Mutating a minibinder against a bacterial SWIM-type domain-containing protein

The binder covered a largely helical surface of its target, a bacterial SWIM-type domain-containing protein. Exposed nonpolar side chains ran along this surface, bordered by loops and charged residues. The starting design, a minibinder of 91 residues, lay against it with two helices and the long loop between them.

Target sequence: MARITLFAQSDAEEPFEVVFTREDGKLTIRCNCPEGISDRICEHKTRLASNDYLMLANPGEMRELMEAHLWVIQSPVSDLLLRLFDLQRDDKQDDRLREKIEHEIALAMKEGSLIDSP

Starting binder sequence: SNLTPAQRRREQRRENRRFTPEEMKAFVEEAIAAGRPYRDYRNPEPLPGDAPLSERLSPEQTRRFYESVDAQYRRDAEAEAADEAADAADQ

All structures and binding outcomes described here were computed, and none was tested by experiment. Each variant was made from, and compared with, the current lead, meaning the best design up to that point.

The E22->R variant was predicted to engage the target more strongly than the starting design did. Neither side chain at this position in the binder's first helix made a lasting contact. Elsewhere, binder L57 gained packing on target I73, while binder N16, F19 and L53 each lost an interaction. These changes did not explain the gain, although the charge reversal may have acted indirectly. The variant became the current lead.

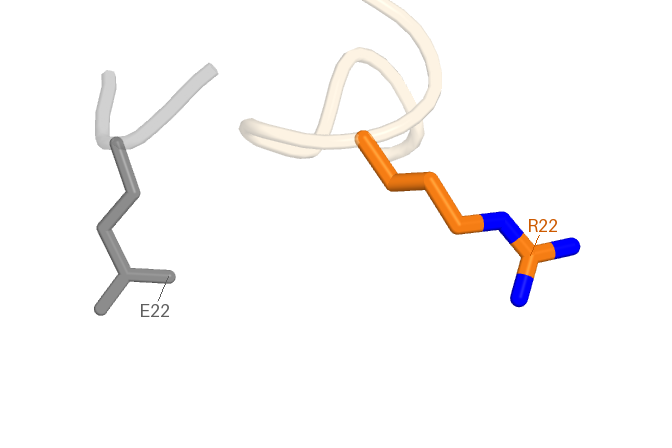
Binder mutation E22->R, with the old side chain in gray and the new one in orange; target residues, blue in these close-ups, are too distant to appear here. Throughout, dashed lines are the polar contacts of just the one model drawn; the text counts only contacts that most of the models share.

For the R63->K variant, predicted affinity stayed about level. The arginine, in the binder's second helix, only grazed target D79, and the lysine made no persistent contact. Exchanging one positive side chain for another at so marginal a site apparently mattered little, and the lead was retained.

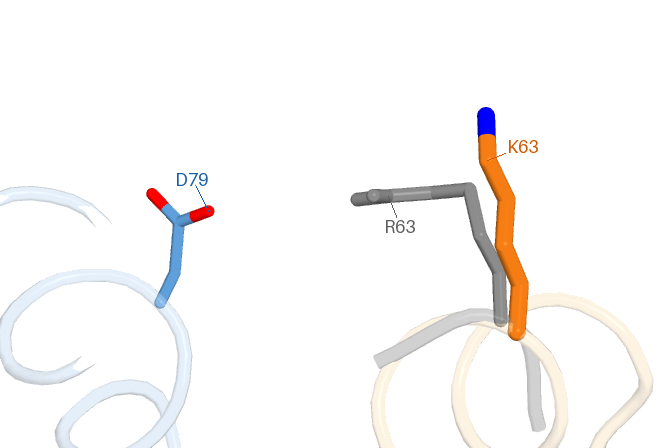
Binder mutation R63->K beside target D79.

The pair N16->D and R36->Y was likely a large setback for binding. The variant could not be placed on the target with confidence and was dropped. In the lead, N16 of the first helix hydrogen-bonded to the backbone of target Y53 and L56, while R36 of the loop sat near the like charge of target R63. Aspartate cannot donate hydrogen bonds as an amide can, and would be repelled by backbone carbonyls. This was a plausible cause, but the tyrosine's share could not be separated.

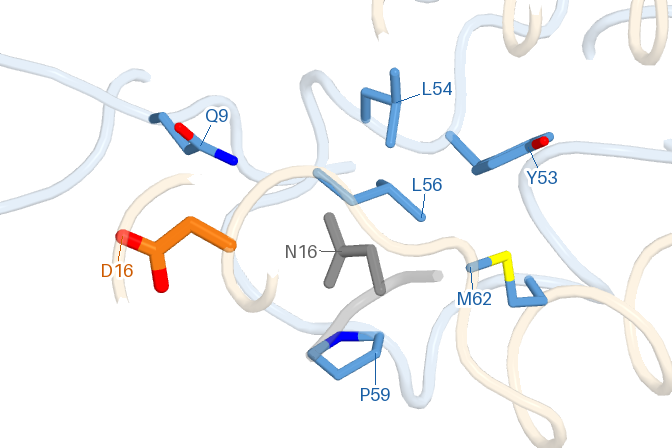
Binder mutation N16->D laid onto the earlier design's pose, near target Y53, L54 and L56.

With Q61->N, Q72->V and E78->Y, all in the second helix, the binder was predicted to grip the target far worse. The shorter N61 still hydrogen-bonded to target D116 but no longer packed on target Q74. V72 packed on target N51, D52 and Y53 but could not make the glutamine's hydrogen bond to D52, and Y78 gave up a salt bridge with target R89. The pose shifted as well. Losses spread along the helix probably added up, and none of the mutations was kept.

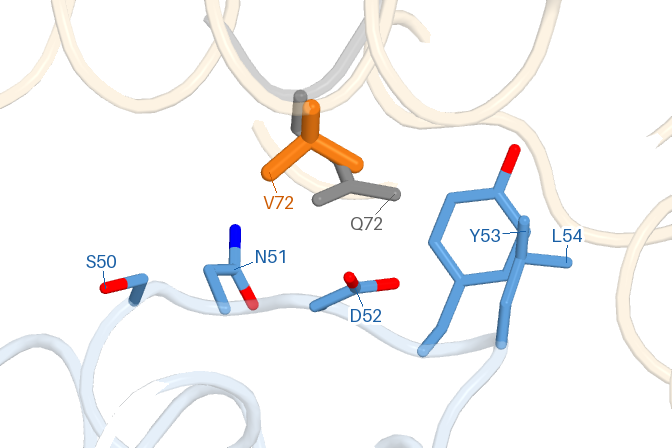
Binder mutation Q72->V among target N51, D52 and Y53.

The variant carrying R39->P, R75->K and D76->F was modelled as engaging the target far less strongly than the current lead. P39, in the binder's loop, gained packing on target M66. In the second helix, however, R75 had formed a salt bridge with target D52 and packed on target F85, both of which K75 only brushed. F76 kept the aspartate's packing on target Y53 and L54 but lost its hydrogen bond to Y53. The pose moved, and binder Q12, R13 and N16 also lost contacts. The added nonpolar packing seemingly could not replace the polar interactions, and the lead stood.

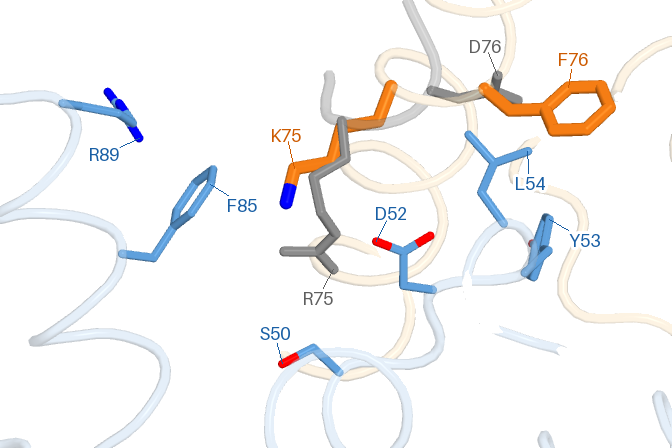
Binder mutations R75->K and D76->F near target D52, Y53, L54 and F85.

For the variant combining R9->N, R56->Y and R74->Y, computed affinity was essentially unchanged. In the first helix, N9 traded a salt bridge with target D11 for packing on target Q9 and a hydrogen bond to the backbone of target S10. In the loop, Y56 lost the arginine's bonds to target E67 and Q74. In the second helix, Y74 packed on target F85 and R89, removing a close approach of like charges. Gains and losses may have cancelled in the shifted pose, and the mutations were not adopted.

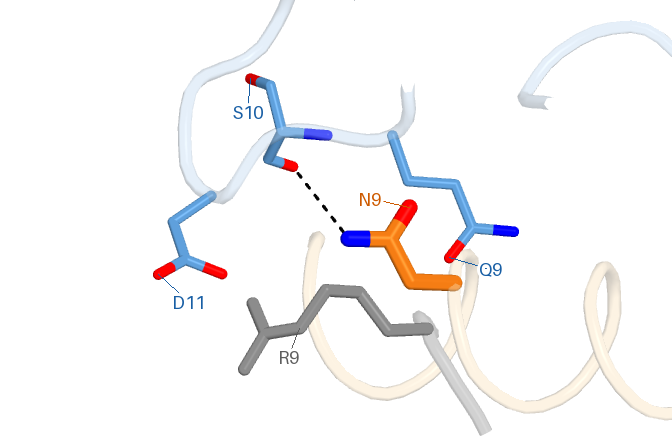
Binder mutation R9->N beside target Q9, S10 and D11.

Together, F27->L, Q61->H and E67->P were likely a severe setback, and no reliable binding pose emerged. In the lead, binder F27 had packed on target R63, binder Q61 had contacted target Q74 and D116, and binder E67 had packed on target L82. A proline within the second helix would remove a backbone hydrogen bond and could kink it, making P67 a reasonable suspect, though no variant isolated it. The lead was unchanged.

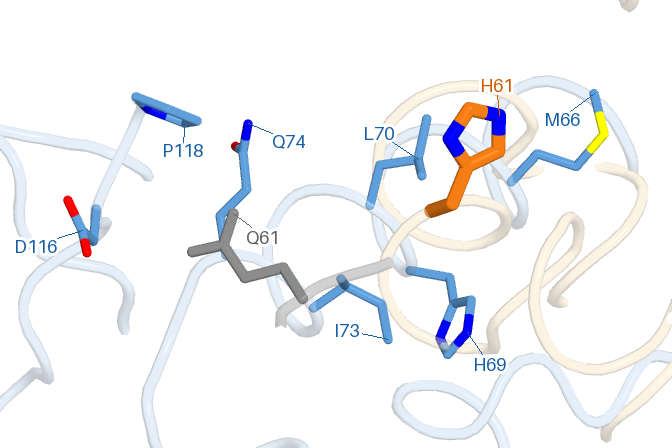
Binder mutation Q61->H laid onto the earlier design's pose, near target I73, Q74 and D116.

With T20->G and A79->V, the binder was expected to grip the target better. In the second helix, A79 had scarcely reached target L54, whereas the larger valine packed on it. In the first helix, T20 had made no stable contact, and G20 lightly touched target Y53 and M62. The pose shifted, bringing binder N16 onto target L54 and binder P21 onto target Y53, while contacts with target I73, L82 and F85 were lost. A closer fit around the target's Y53 and L54 may have been responsible, though neither mutation could be credited alone. Both were carried forward in the new lead.

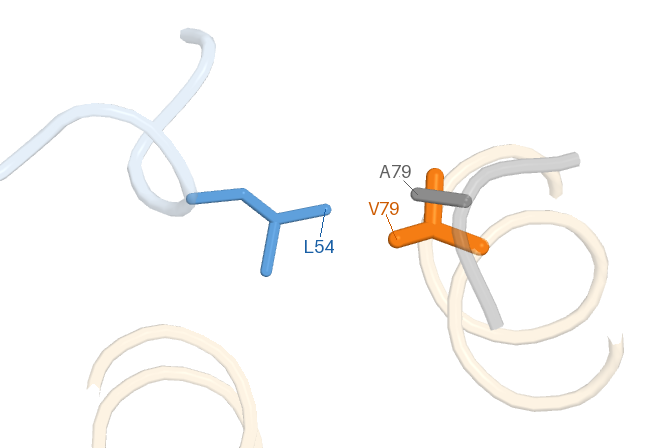
Binder mutation A79->V beside target L54.

The loop variant P37->I, R39->E and L53->E was predicted to engage the target more strongly than the current lead did. Binder positions 37 and 39 had no sustained contact before or after, and E53 exchanged the leucine's packing on target L70 for a glancing contact with target P118. Their neighbours changed partners: binder R36 took over the salt bridge with target E67 from binder R56, and the backbone of binder S54 hydrogen-bonded to target R22 and Q74. Binder R56 also no longer lay near the like charge of target R22. The benefit thus seemed to come from a resettled loop, and this variant became the lead.

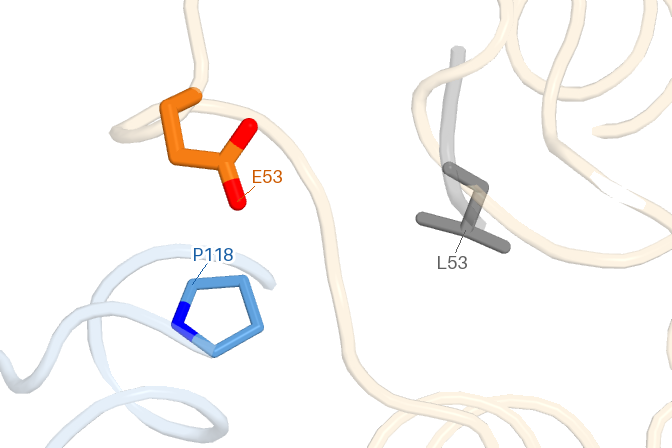
Binder mutation L53->E near target P118, with the old binder laid onto the new pose.

For the R36->L, R64->L and V79->M variant, predicted affinity stayed roughly level. The leucines, in the loop and second helix, gave up salt bridges with target E67 and D79 and only skimmed target L70 and I73. M79 packed on target L54 as valine had. New packing by binder M24, F27 and F65 may have compensated, or the exposed salt bridges may have contributed little. The lead was retained.

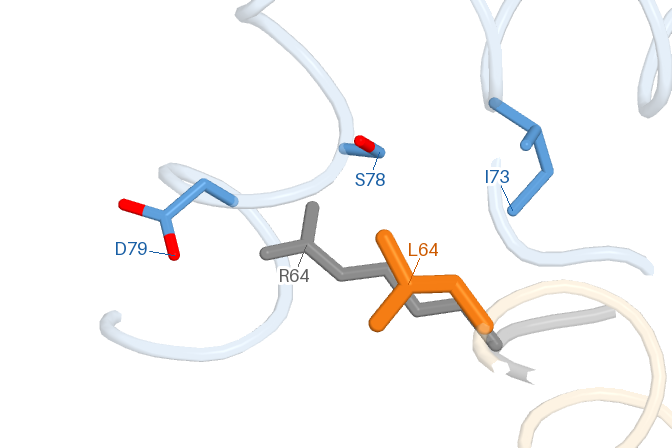
Binder mutation R64->L near target I73, S78 and D79.

Q12->D was likely a wash for binding. The glutamine, in the first helix, had packed on target Q9 and A57, which the shorter aspartate hardly reached. This packing at the edge of the interface appeared dispensable, and the mutation was not taken up.

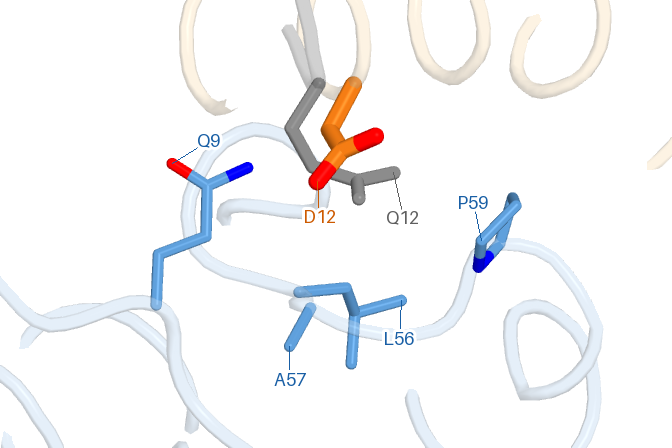
Binder mutation Q12->D near target Q9 and A57.

With R17->H, S54->E and Q72->N, the binder was modelled as gripping the target worse. H17, in the first helix, retained little of the arginine's packing on target L54. In the loop, E54 kept the backbone hydrogen bond to target Q74 but lost that to target R22. N72 bonded to the backbone of target N51 instead of packing on target Y53. Thinner coverage of the target's Y53 and L54 was one possible explanation, and the variant was set aside.

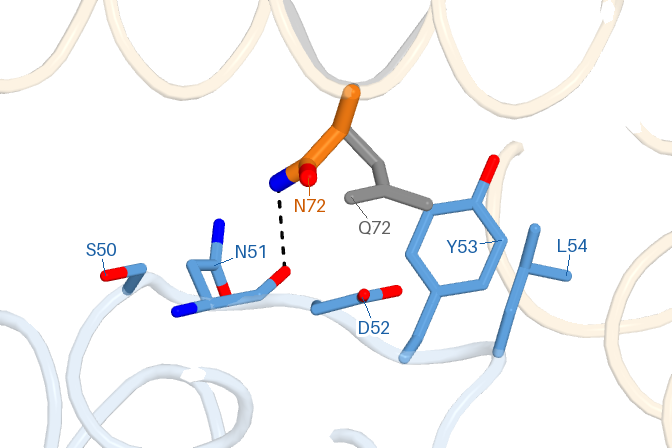
Binder mutation Q72->N near target N51, D52 and Y53.

The Q72->H variant was predicted to engage the target less strongly than the current lead did. The histidine packed on target D52 rather than Y53, and binder R75 lost its own packing on D52. Binder N16 and Q61 also lost contacts. Because this mutation came alone, it showed that position 72 itself was sensitive. Glutamine's flexible, polar side chain probably fitted there better than a rigid ring or the shorter valine and asparagine, although those two were tested only in combination. Q72 was kept.

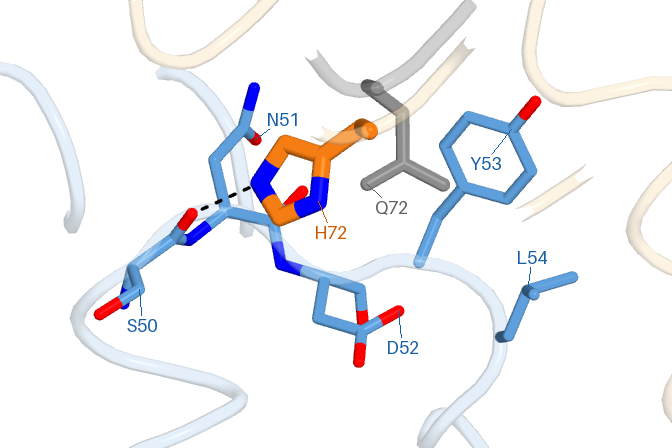
Binder mutation Q72->H beside target D52 and Y53.

For the variant with R9->W, R13->E and E30->L, all in the first helix, expected affinity stayed about the same. W9 replaced the salt bridge to target D11 with packing on target Q9, S10 and M55. E13 still packed on target L54 despite its reversed charge, and L30 lost a salt bridge with target R63. Peripheral charge pairs again appeared replaceable, and the lead remained.

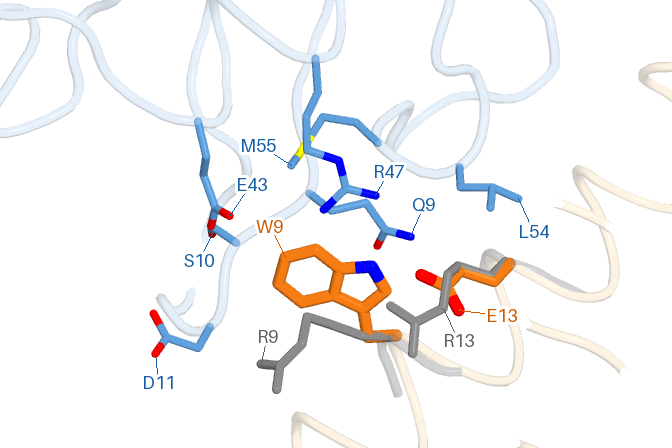
Binder mutations R9->W and R13->E near target Q9, D11, L54 and M55.

F65->N was likely a major setback for binding. The phenylalanine had projected from the second helix onto target M66, H69 and L70. The asparagine contacted none of these and lay against target L82 in a shifted pose. A small polar amide presumably could not cover this largely nonpolar patch, leaving the binder without a central anchor. F65 was retained.

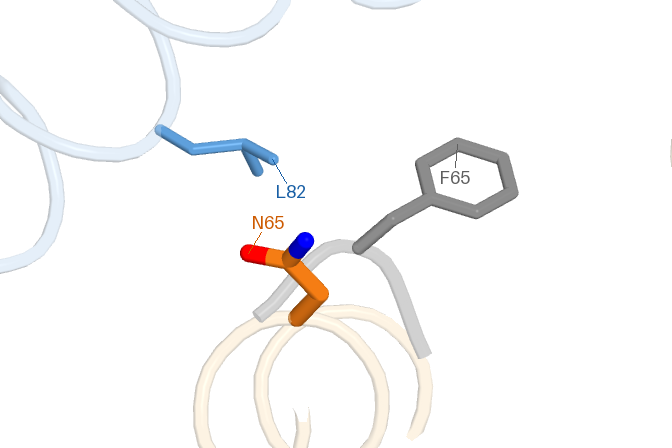
Binder mutation F65->N near target L82, with the old binder laid onto the new pose.

With N16->K, the binder was predicted to grip the target about as well as before. Like the asparagine, the lysine packed on target Y53, L54 and M62 and hydrogen-bonded to the target backbone, now at L54 and L56 rather than Y53 and L56. It also bonded to target Q9, while binder P5, R9 and Q12 lost contacts. Tolerance of lysine, set against the earlier aspartate-containing variant, suggested that this site preferred a hydrogen-bond donor. The lead was not replaced.

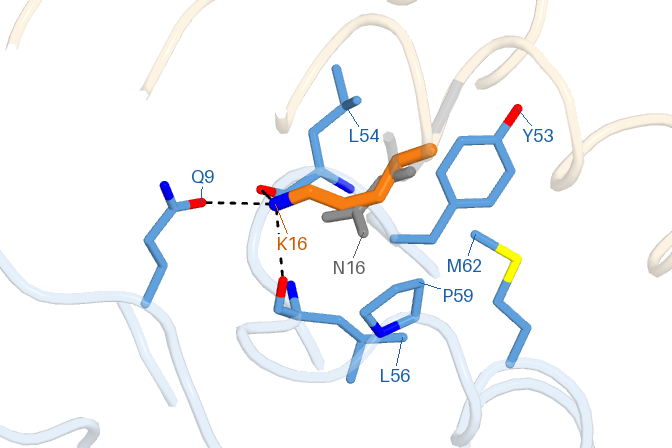
Binder mutation N16->K among target Q9, Y53, L54, L56 and M62.

The best design overall therefore carried T20->G, E22->R, P37->I, R39->E, L53->E and A79->V. It was predicted to bind far better than the starting design, with a confidently modelled interface.

Final binder sequence: SNLTPAQRRREQRRENRRFGPREMKAFVEEAIAAGRIYEDYRNPEPLPGDAPESERLSPEQTRRFYESVDAQYRRDAEVEAADEAADAADQ

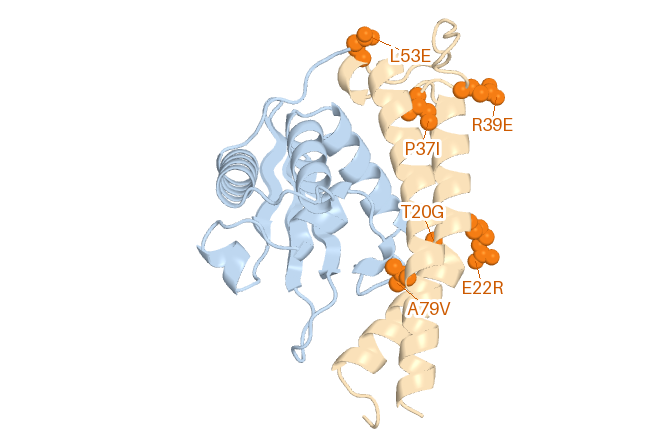
The final complex, with the target in pale blue, the binder in pale orange and the side chains that differ from the start as orange spheres.

Taken together, the predictions favored a binder that covered two neighbouring patches of the target. On the patch formed by target M66, H69 and L70, they favored a large nonpolar side chain at binder position 65, here phenylalanine, with binder F27 and L57 packing alongside. Around target D52, Y53 and L54, they favored glutamine at binder position 72. Less directly, they supported a hydrogen-bond donor at binder position 16, R75 paired with target D52, D76 bonded to target Y53, and valine or methionine at binder position 79 against target L54. The outlying salt bridges with target D11, R63, E67 and D79 appeared negotiable, and changes with little direct contact could still help. The clearest choices to avoid were a small polar residue at binder position 65 and histidine at 72. Aspartate at 16, proline within the second helix, and the loss of several polar contacts along that helix were also disfavored, though only on the evidence of combined mutations.